The starting design was a 124-residue nanobody modelled against an NAD(+)--protein-arginine ADP-ribosyltransferase from Anabaena. Every structure and binding outcome here came from prediction, not experiment.

Target sequence: MTPTETTYTKMLAQLEDLSGIQWRGDTLGEKAINYYAFFFGSINENLREGIANIHVGFVCDFIANLPNFEGITYRGIRVDDLSVIYARYKPGNIITEKAFTSSSELKAVGEKFAGLVPDLSTLHDKRASVMFKIHSKTGKAISNYSGGYGRQKEVLFKPNSSFLVLDLSEHDDHIEIELEQI

Starting nanobody: QVQLVESGGGLVQPGGSLRLSCAASGFTVEYNHMGWFRQDPGKEREFVAALGGLGRSTAYADSVKGRFTISRDNAKNTLYLQMNNPKPEDTAVYYCARLLRFDRSSLYVEIDYWGQGTQVTVSS

The two are predicted to dock like this:
């Protein structure tokens, strides 16, 4: 094991103790995916601010060796202000995301994250729902490595992935944005 | 074993302030996603606020944004909800929760453990 791998092994053990979560997997890369599945918010906040941590390196190195997922994936978000969405996602624009982009092979998972499925997590808010339909070329299917999150059929795009906006359409309860990975 | 104990509820006047506390044991608040929810009698629980583990990520229901603040004290292993300028419609039982999943961009949460609740009453 390299010094970086030794450091990460110790860090993951400490994080298990502090969080109460066991990072599943046989390799450090698999454990990093399992960690990402829980702490993706903090990892992605840091990436948007230009801060990459040790977890990012292990996730990126691991998924680089996975086969590409070619096909349609779905991502759901909620937004405070639709004007930001219309300004950013004009058809023909190219969007580069500093953070990882999480998506799912399953439309239902995207709909759940967009707040289009009634449950405790979605009924308390007036924010608008946005569904991304992404034509993946090099996204990486990570569901076999996500521990207890495998049912979400996650397809992960590495930081600084670029997307061409193909279309923006309005629906009764959400905005749909079609993206092509480039 | 996980335990969440809310305190600080009570009667408050409109325009006043109240701070709810959630003392946690069996885990470290800093390294977990945490949230506040509330429930009126006969209604479903509703999301109030969430704070992501290890991060700065917060989310608030539209009805409380700008008035309520979620925070934590890592030394005391305690989650807080600061309620400024409460309104009669904020009257509810408030629940602390540990979240199995929290995504600020989608406001998606999955609840792992619930506290037992503390009553907040805003006089009319």
């Amino acid at each position: 094991m390299t010094p970086t791998e030794t450091t990460y092994t110790k860090m993951l053990a400490q994080l298990e103790d502090l969080s109460g979560i066991q990072w599943r997997g046989d390799t450090l890369g698999e454990k990093a995916i399992n960690y990402y599945a829980f702490f993706f918010g903090s990892i992605n906040e840091n990436l948007r601010e230009g801060i990459a941590n040790i977890h990012v390196g292990f996730v990126c190195d691991f998924i680089a060796n996975l086969p590409n997922f070619e096909g349609i994936t779905y991502r759901g978000i909620r937004v405070d202000d639709l004007s930001v969405i219309y300004a950013r996602y004009k058809p023909g624009n190219i969007i580069t995301e500093k953070a990882f982009t999480s998506s799912s092979e399953l439309k239902a998972v995207g709909e759940k994250f967009a707040g289009l499925v009634p449950d405790l997590s979605t009924l308390h808010d007036k924010r608008a729902s946005v569904m991304f339909k992404i034509h993946s070329k090099t996204g990486k299917a990570i569901s076999n490595y996500s521990g207890g999150y495998g049912r979400q059929k996650e397809v992960l795009f590495k930081p600084n992935s670029s997307f061409l906006v193909l279309d923006l359409s309005e629906h009764d309860d959400h905005i749909e944005i079609e993206l092509e990975q480039i | 074993q996980v335990q969440l104990v809310e305190s600080g509820g009570g009667l408050v006047q409109p325009g006043g302030s109240l701070r709810l506390s959630c003392a946690a044991s069996g885990f470290t608040v800093e390294y977990n996603h945490m949230g506040w929810f509330r429930q009126d009698p006969g209604k479903e629980r509703e999301f109030v606020a969430a704070l992501g583990g290890l991060g700065r990520s917060t989310a608030y229901a539209d009805s409380v944004k700008g008035r309520f603040t979620i925070s934590r004290d890592n030394a005391k292993n305690t989650l807080y909800l600061q309620m400024n300028n409460p309104k009669p419609e904020d009257t509810a039982v408030y629940y602390c929760a540990r979240l199995l999943r929290f995504d600020r961009s989608s406001l998606y949460v999955e609840i792992d453990y619930w506290g037992q609740g503390t009553q907040v009453t805003v006089s009319s």

Numbering runs sequentially along each chain, with no antibody scheme. The nanobody's CDR1 lay against the target's Leu15, Leu18, Ser19, Phe38 and Phe39, and CDR2 reached Glu45 and Glu49. CDR3 stretched from the target's Phe40 and Phe113 to the strand carrying Arg78, while the framework met Asp80, Lys126 and Arg127. All substitutions were in the binder.

## Mutant 1: R101G and Y108R

In CDR3, Arg101 packed on the target's Phe40 and hydrogen-bonded to Gln152, while Tyr108 lay against Lys112 and Phe113. The R101G and Y108R pair seemed to hurt predicted binding badly. No reliable pose emerged. Losing a long side chain and placing a positive charge near Lys112 could each have contributed.

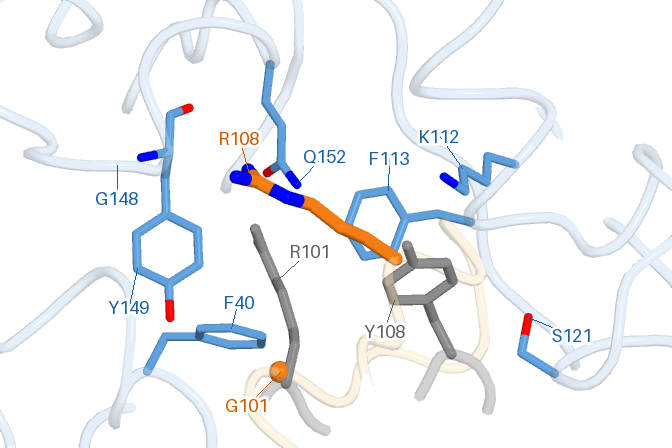
R101G and Y108R overlaid on the earlier pose near Phe40, Lys112, Phe113 and Gln152, with old side chains gray, new ones orange and target residues blue. The close-ups each come from a single predicted structure, whose polar contacts are dashed; the description keeps to bonds found in a majority of the models.

## Mutant 2: F102E

Phe102, in CDR3, only grazed the target's Phe40. F102E brought a large loss of predicted affinity, and the complex could not be modelled with confidence. So light a contact does not explain this, though the ring may have supported the loop's shape.

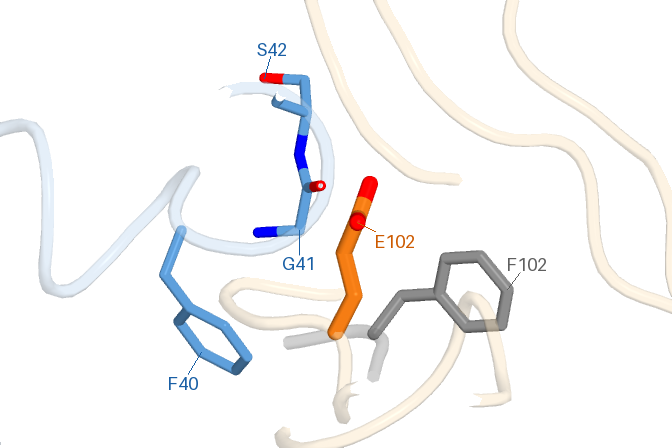
F102E beside the target's Phe40, Gly41 and Ser42.

## Mutant 3: S105K

Ser105 of CDR3 formed a backbone-to-backbone hydrogen bond with the target's Arg78. S105K sharply impaired predicted binding, leaving the pose uncertain. Lysine offers the same backbone, so its length, or its charge near Arg78, was the likelier problem.

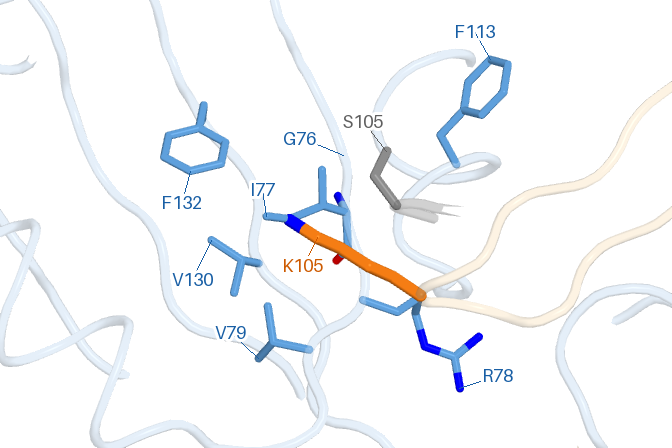
S105K overlaid on the earlier pose near the target's Ile77, Arg78 and Phe113.

## Mutant 4: R101E and S106F

Arg101 touched the target's Phe40 and Gln152, and Ser106 rested on Phe113. Carrying R101E and S106F, the nanobody was predicted to be a much weaker binder than the best design so far. It found no convincing placement. Charge reversal or crowding by the new ring might have been responsible.

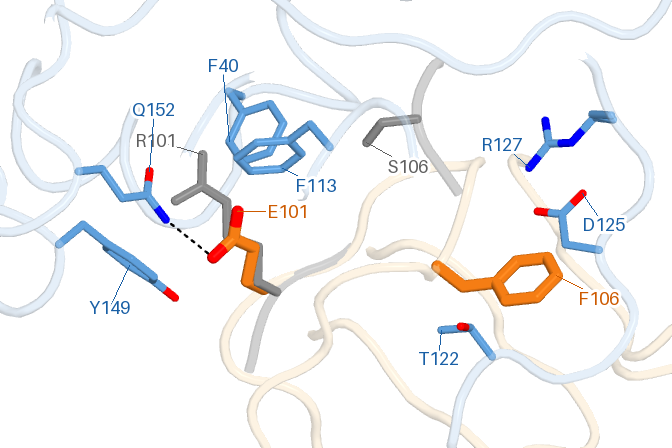
R101E and S106F with the target's Phe40, Phe113 and Gln152.

## Mutant 5: H33N and R56S

His33 in CDR1 packed on the target's Phe38 and Phe39 and hydrogen-bonded to the Phe38 backbone. Arg56 in CDR2 bonded to Glu45 through its backbone and formed a salt bridge with Glu49. H33N with R56S seemed to do little to predicted binding, and the pair was not kept.

Asn33 held only Phe39, and Ser56 had no lasting contact. New hydrogen bonds from the binder's Arg98 and Arg101 to the target backbone may have compensated.

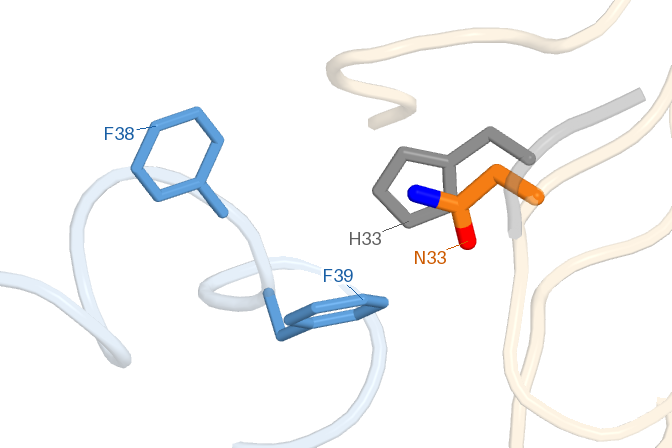
H33N beside the target's Phe38 and Phe39.

## Mutant 6: L100N

Leu100, in CDR3, brushed the target's Phe38 and Tyr149. L100N left predicted affinity about level and was set aside. Asn100 made a backbone hydrogen bond to Tyr149, and a similarly sized polar residue apparently fitted well enough.

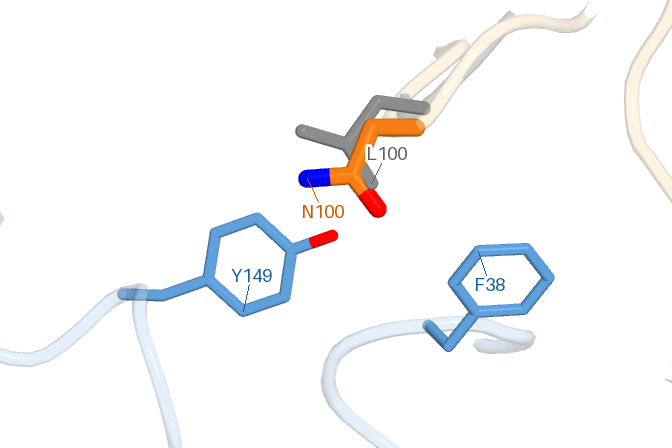
L100N with the target's Phe38 and Tyr149.

## Mutant 7: Y108E

Tyr108 hydrogen-bonded to the target's Lys112 and packed on both it and Phe113. Y108E impaired predicted binding. Glu108 still touched Phe113 but made no salt bridge with Lys112, and the binder's Ser105 lost its bond to Arg78. A flat ring probably suited this surface better than an opposite charge.

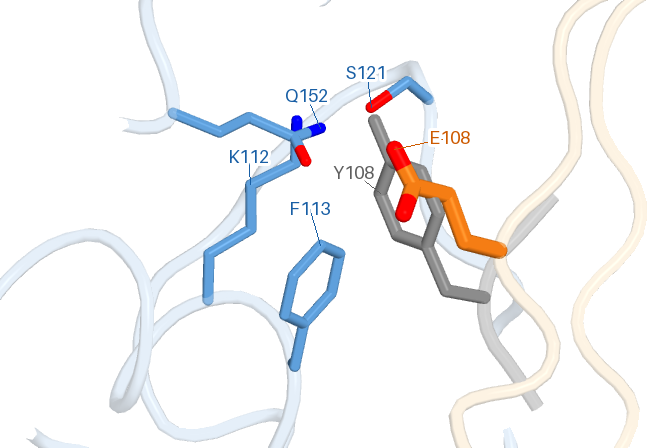
Y108E near the target's Lys112, Phe113, Ser121 and Gln152.

## Mutant 8: L54F and Y108H

Leu54 in CDR2 packed on the target's Phe39, and Tyr108 on Lys112 and Phe113. With L54F and Y108H, the nanobody was predicted to bind much like the best design so far, still the starting sequence.

Phe54 additionally reached Leu15, while the binder's Tyr31 lost that contact. His108 preserved the packing without the hydrogen bond, hinting that the ring mattered more than the hydroxyl.

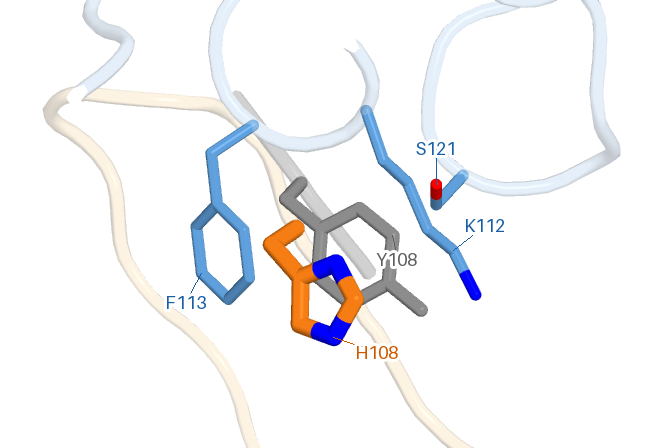
Y108H against the target's Lys112, Phe113 and Ser121.

## Mutant 9: N32S and L107G

Asn32 in CDR1 hydrogen-bonded to the backbone of the target's Ser19, and Leu107 in CDR3 packed on Arg78, Asp125 and Arg127. N32S with L107G seemed to help predicted binding, and this mutant became the best design so far.

Ser32 barely reached Ser19, whose backbone now bonded to the binder's Arg98. Gly107 made a backbone-to-backbone hydrogen bond with Leu123, while the binder's Leu100 gained Ile21 and Arg101 left Phe40. Removing a greasy side chain from charged surroundings may have let CDR3 settle, but neither substitution was tested alone.

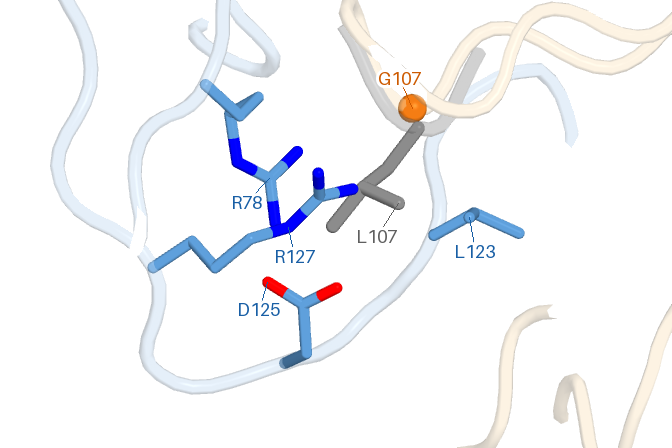
L107G among the target's Arg78, Leu123, Asp125 and Arg127.

## Mutant 10: G52L

Gly52, in CDR2, had no steady contact with the target. G52L produced a gain in predicted affinity and was carried forward with N32S and L107G.

Leu52 packed on the target's Gly41 and Ser42, probably filling space left open by these small residues. Elsewhere the binder's Ser105 gained packing on Ile77, and Arg101 lost its bond to Gln152.

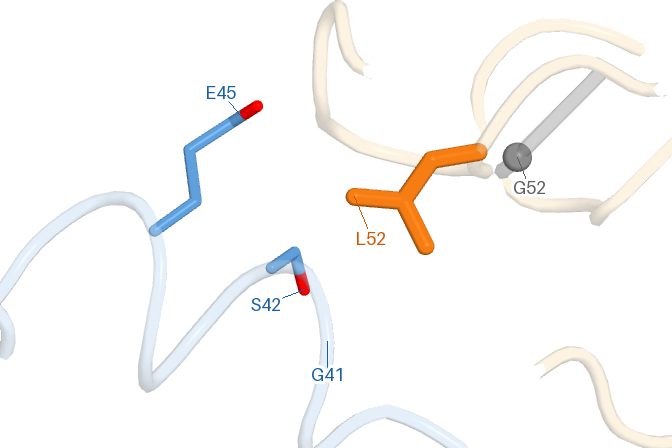
G52L beside the target's Gly41, Ser42 and Glu45.

## Mutant 11: D103F

Asp103 of CDR3 packed on the target's Phe40. D103F severely impaired predicted binding, and no trustworthy pose remained. Pairing two aromatic rings can look attractive, but the site may have lacked room, or the loop may have needed aspartate to hold its shape.

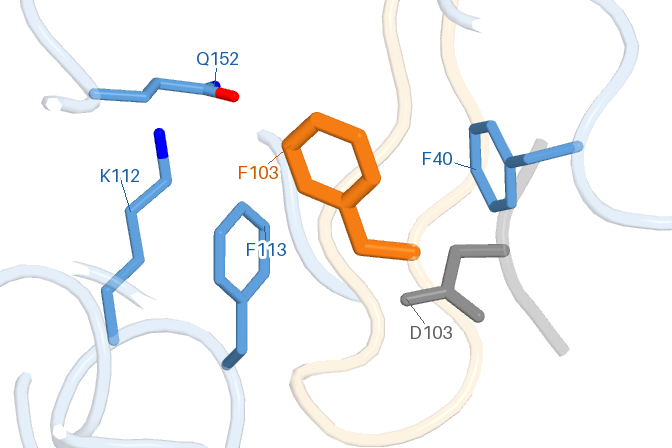
D103F overlaid on the earlier pose near the target's Phe40, Lys112, Phe113 and Gln152.

## Mutant 12: L100F and R101T

Leu100 now packed on the target's Ile21 and Phe38. Arg101 lay against Phe38 and Tyr149 and hydrogen-bonded to the Ala37 backbone. Carrying L100F and R101T, the nanobody was expected to bind far more weakly than the best design so far. Its placement was unresolved, and either the added bulk or the shortened reach could have been at fault.

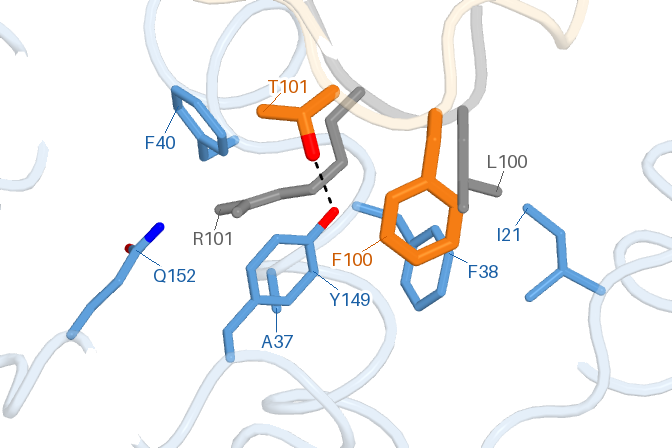
L100F and R101T near the target's Ile21, Ala37, Phe38 and Tyr149.

## Mutant 13: R101V

Here Arg101, with its contacts to the target's Ala37, Phe38 and Tyr149, was replaced alone. R101V seemed to hurt predicted binding greatly. Val101 touched only Phe40. Arginine's length and hydrogen-bond donors were probably needed, consistent with the poor results of the mutants carrying glycine, glutamate or threonine here.

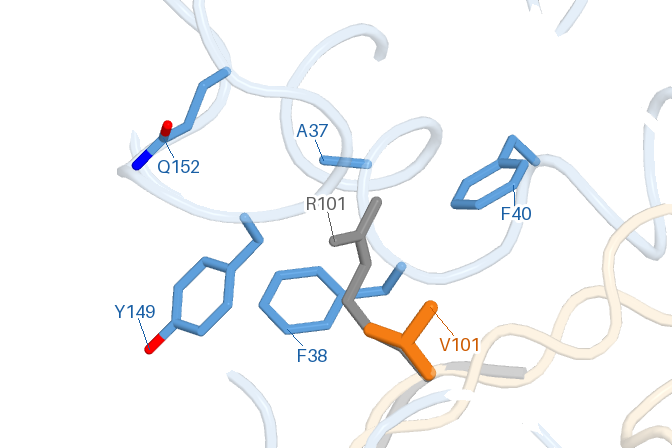
R101V with the target's Ala37, Phe38, Phe40 and Tyr149.

## Mutant 14: R98K and V109Q

In CDR3, Arg98 hydrogen-bonded to the backbone of the target's Ser19, while Val109 paired backbones with Ser121 and packed on Leu123. R98K with V109Q left predicted affinity roughly unchanged and was not kept. Lys98 retained the Ser19 bond, suggesting that either long donor could serve. Gln109 had no persistent contact, at little apparent cost.

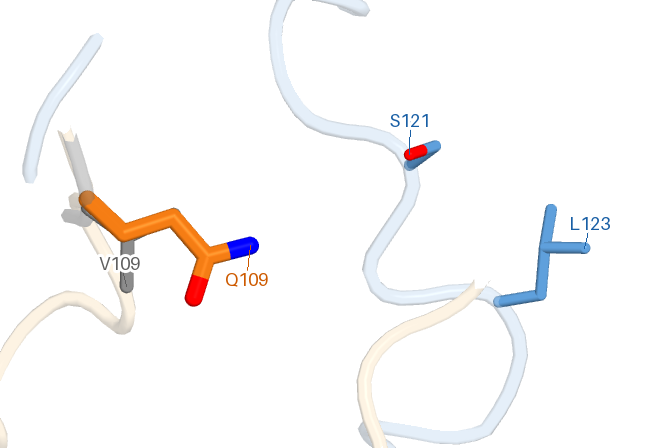
V109Q beside the target's Ser121 and Leu123.

## Mutant 15: L100F

Leu100, resting on the target's Ile21 and Phe38, was now changed by itself. L100F strongly impaired predicted binding. Phe100 kept both partners and added Tyr149, so the contacts alone do not explain the loss. Since asparagine had been tolerated in the starting design, bulk was a plausible cause.

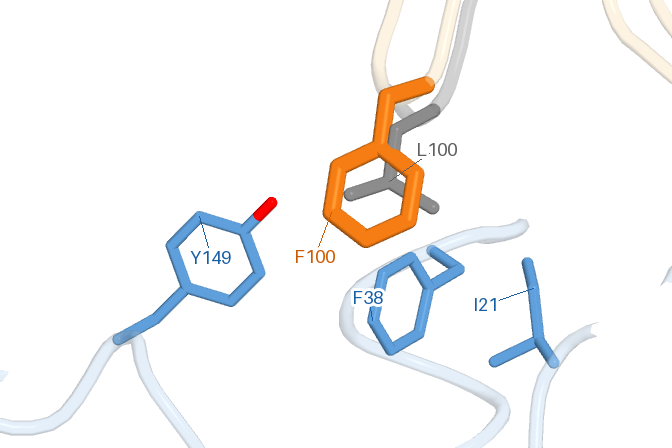
L100F among the target's Ile21, Phe38 and Tyr149.

## Mutant 16: Y31S

Tyr31 in CDR1 packed on the target's helical Leu15 and Leu18. Carrying Y31S, the nanobody was predicted to be a much weaker binder than the best design so far.

Ser31 only skimmed Leu18, Ser19 and Phe39. CDR2 loosened too, with Leu52 losing Gly41, Leu54 losing Phe39 and Arg56 losing Glu45. The ring probably both covered a hydrophobic patch and steadied the neighboring loop.

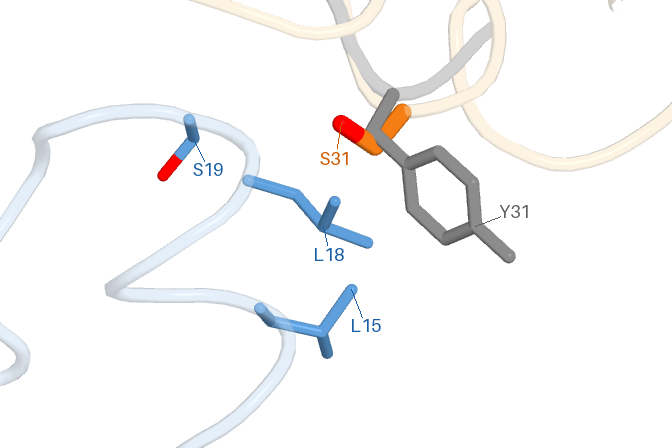
Y31S near the target's Leu15, Leu18 and Ser19.

## The best design

The overall best carried N32S, G52L and L107G. It was predicted to bind far better than the starting design, with a confidently modelled interface.

Final sequence: QVQLVESGGGLVQPGGSLRLSCAASGFTVEYSHMGWFRQDPGKEREFVAALLGLGRSTAYADSVKGRFTISRDNAKNTLYLQMNNPKPEDTAVYYCARLLRFDRSSGYVEIDYWGQGTQVTVSS

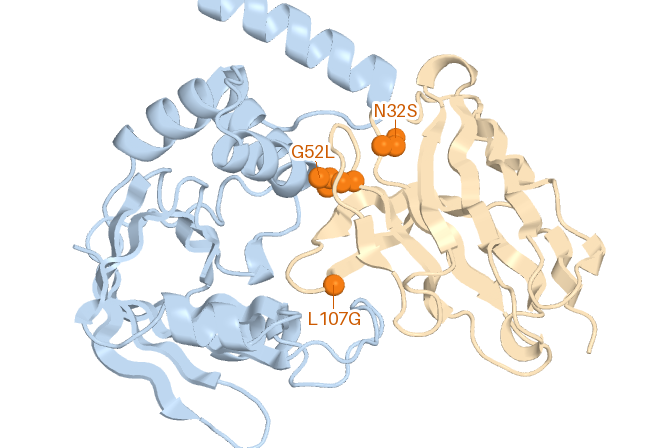
The final complex, with the target pale blue, the binder pale orange and the side chains changed from the start as orange spheres.

## What this target wants

The predictions favored a large hydrophobic side chain, such as Tyr31, over the target's Leu15 and Leu18, and leucine at binder position 52 against Gly41 and Ser42. In CDR3 they favored a medium-sized residue at 100, arginine at 101 reaching Ala37, Phe38 and Tyr149, and a ring at 108 against Lys112 and Phe113. Phe102, Asp103 and Ser105 were best left in place. Glycine at 107, tested only alongside Ser32, allowed backbone pairing with Leu123.

Binder positions 33, 54, 56, 98 and 109 looked more forgiving, though each was changed only as part of a pair. The predictions argued against shrinking positions 31 or 101, placing phenylalanine at 100 or 103, adding lysine at 105, or putting glutamate at 102 or 108.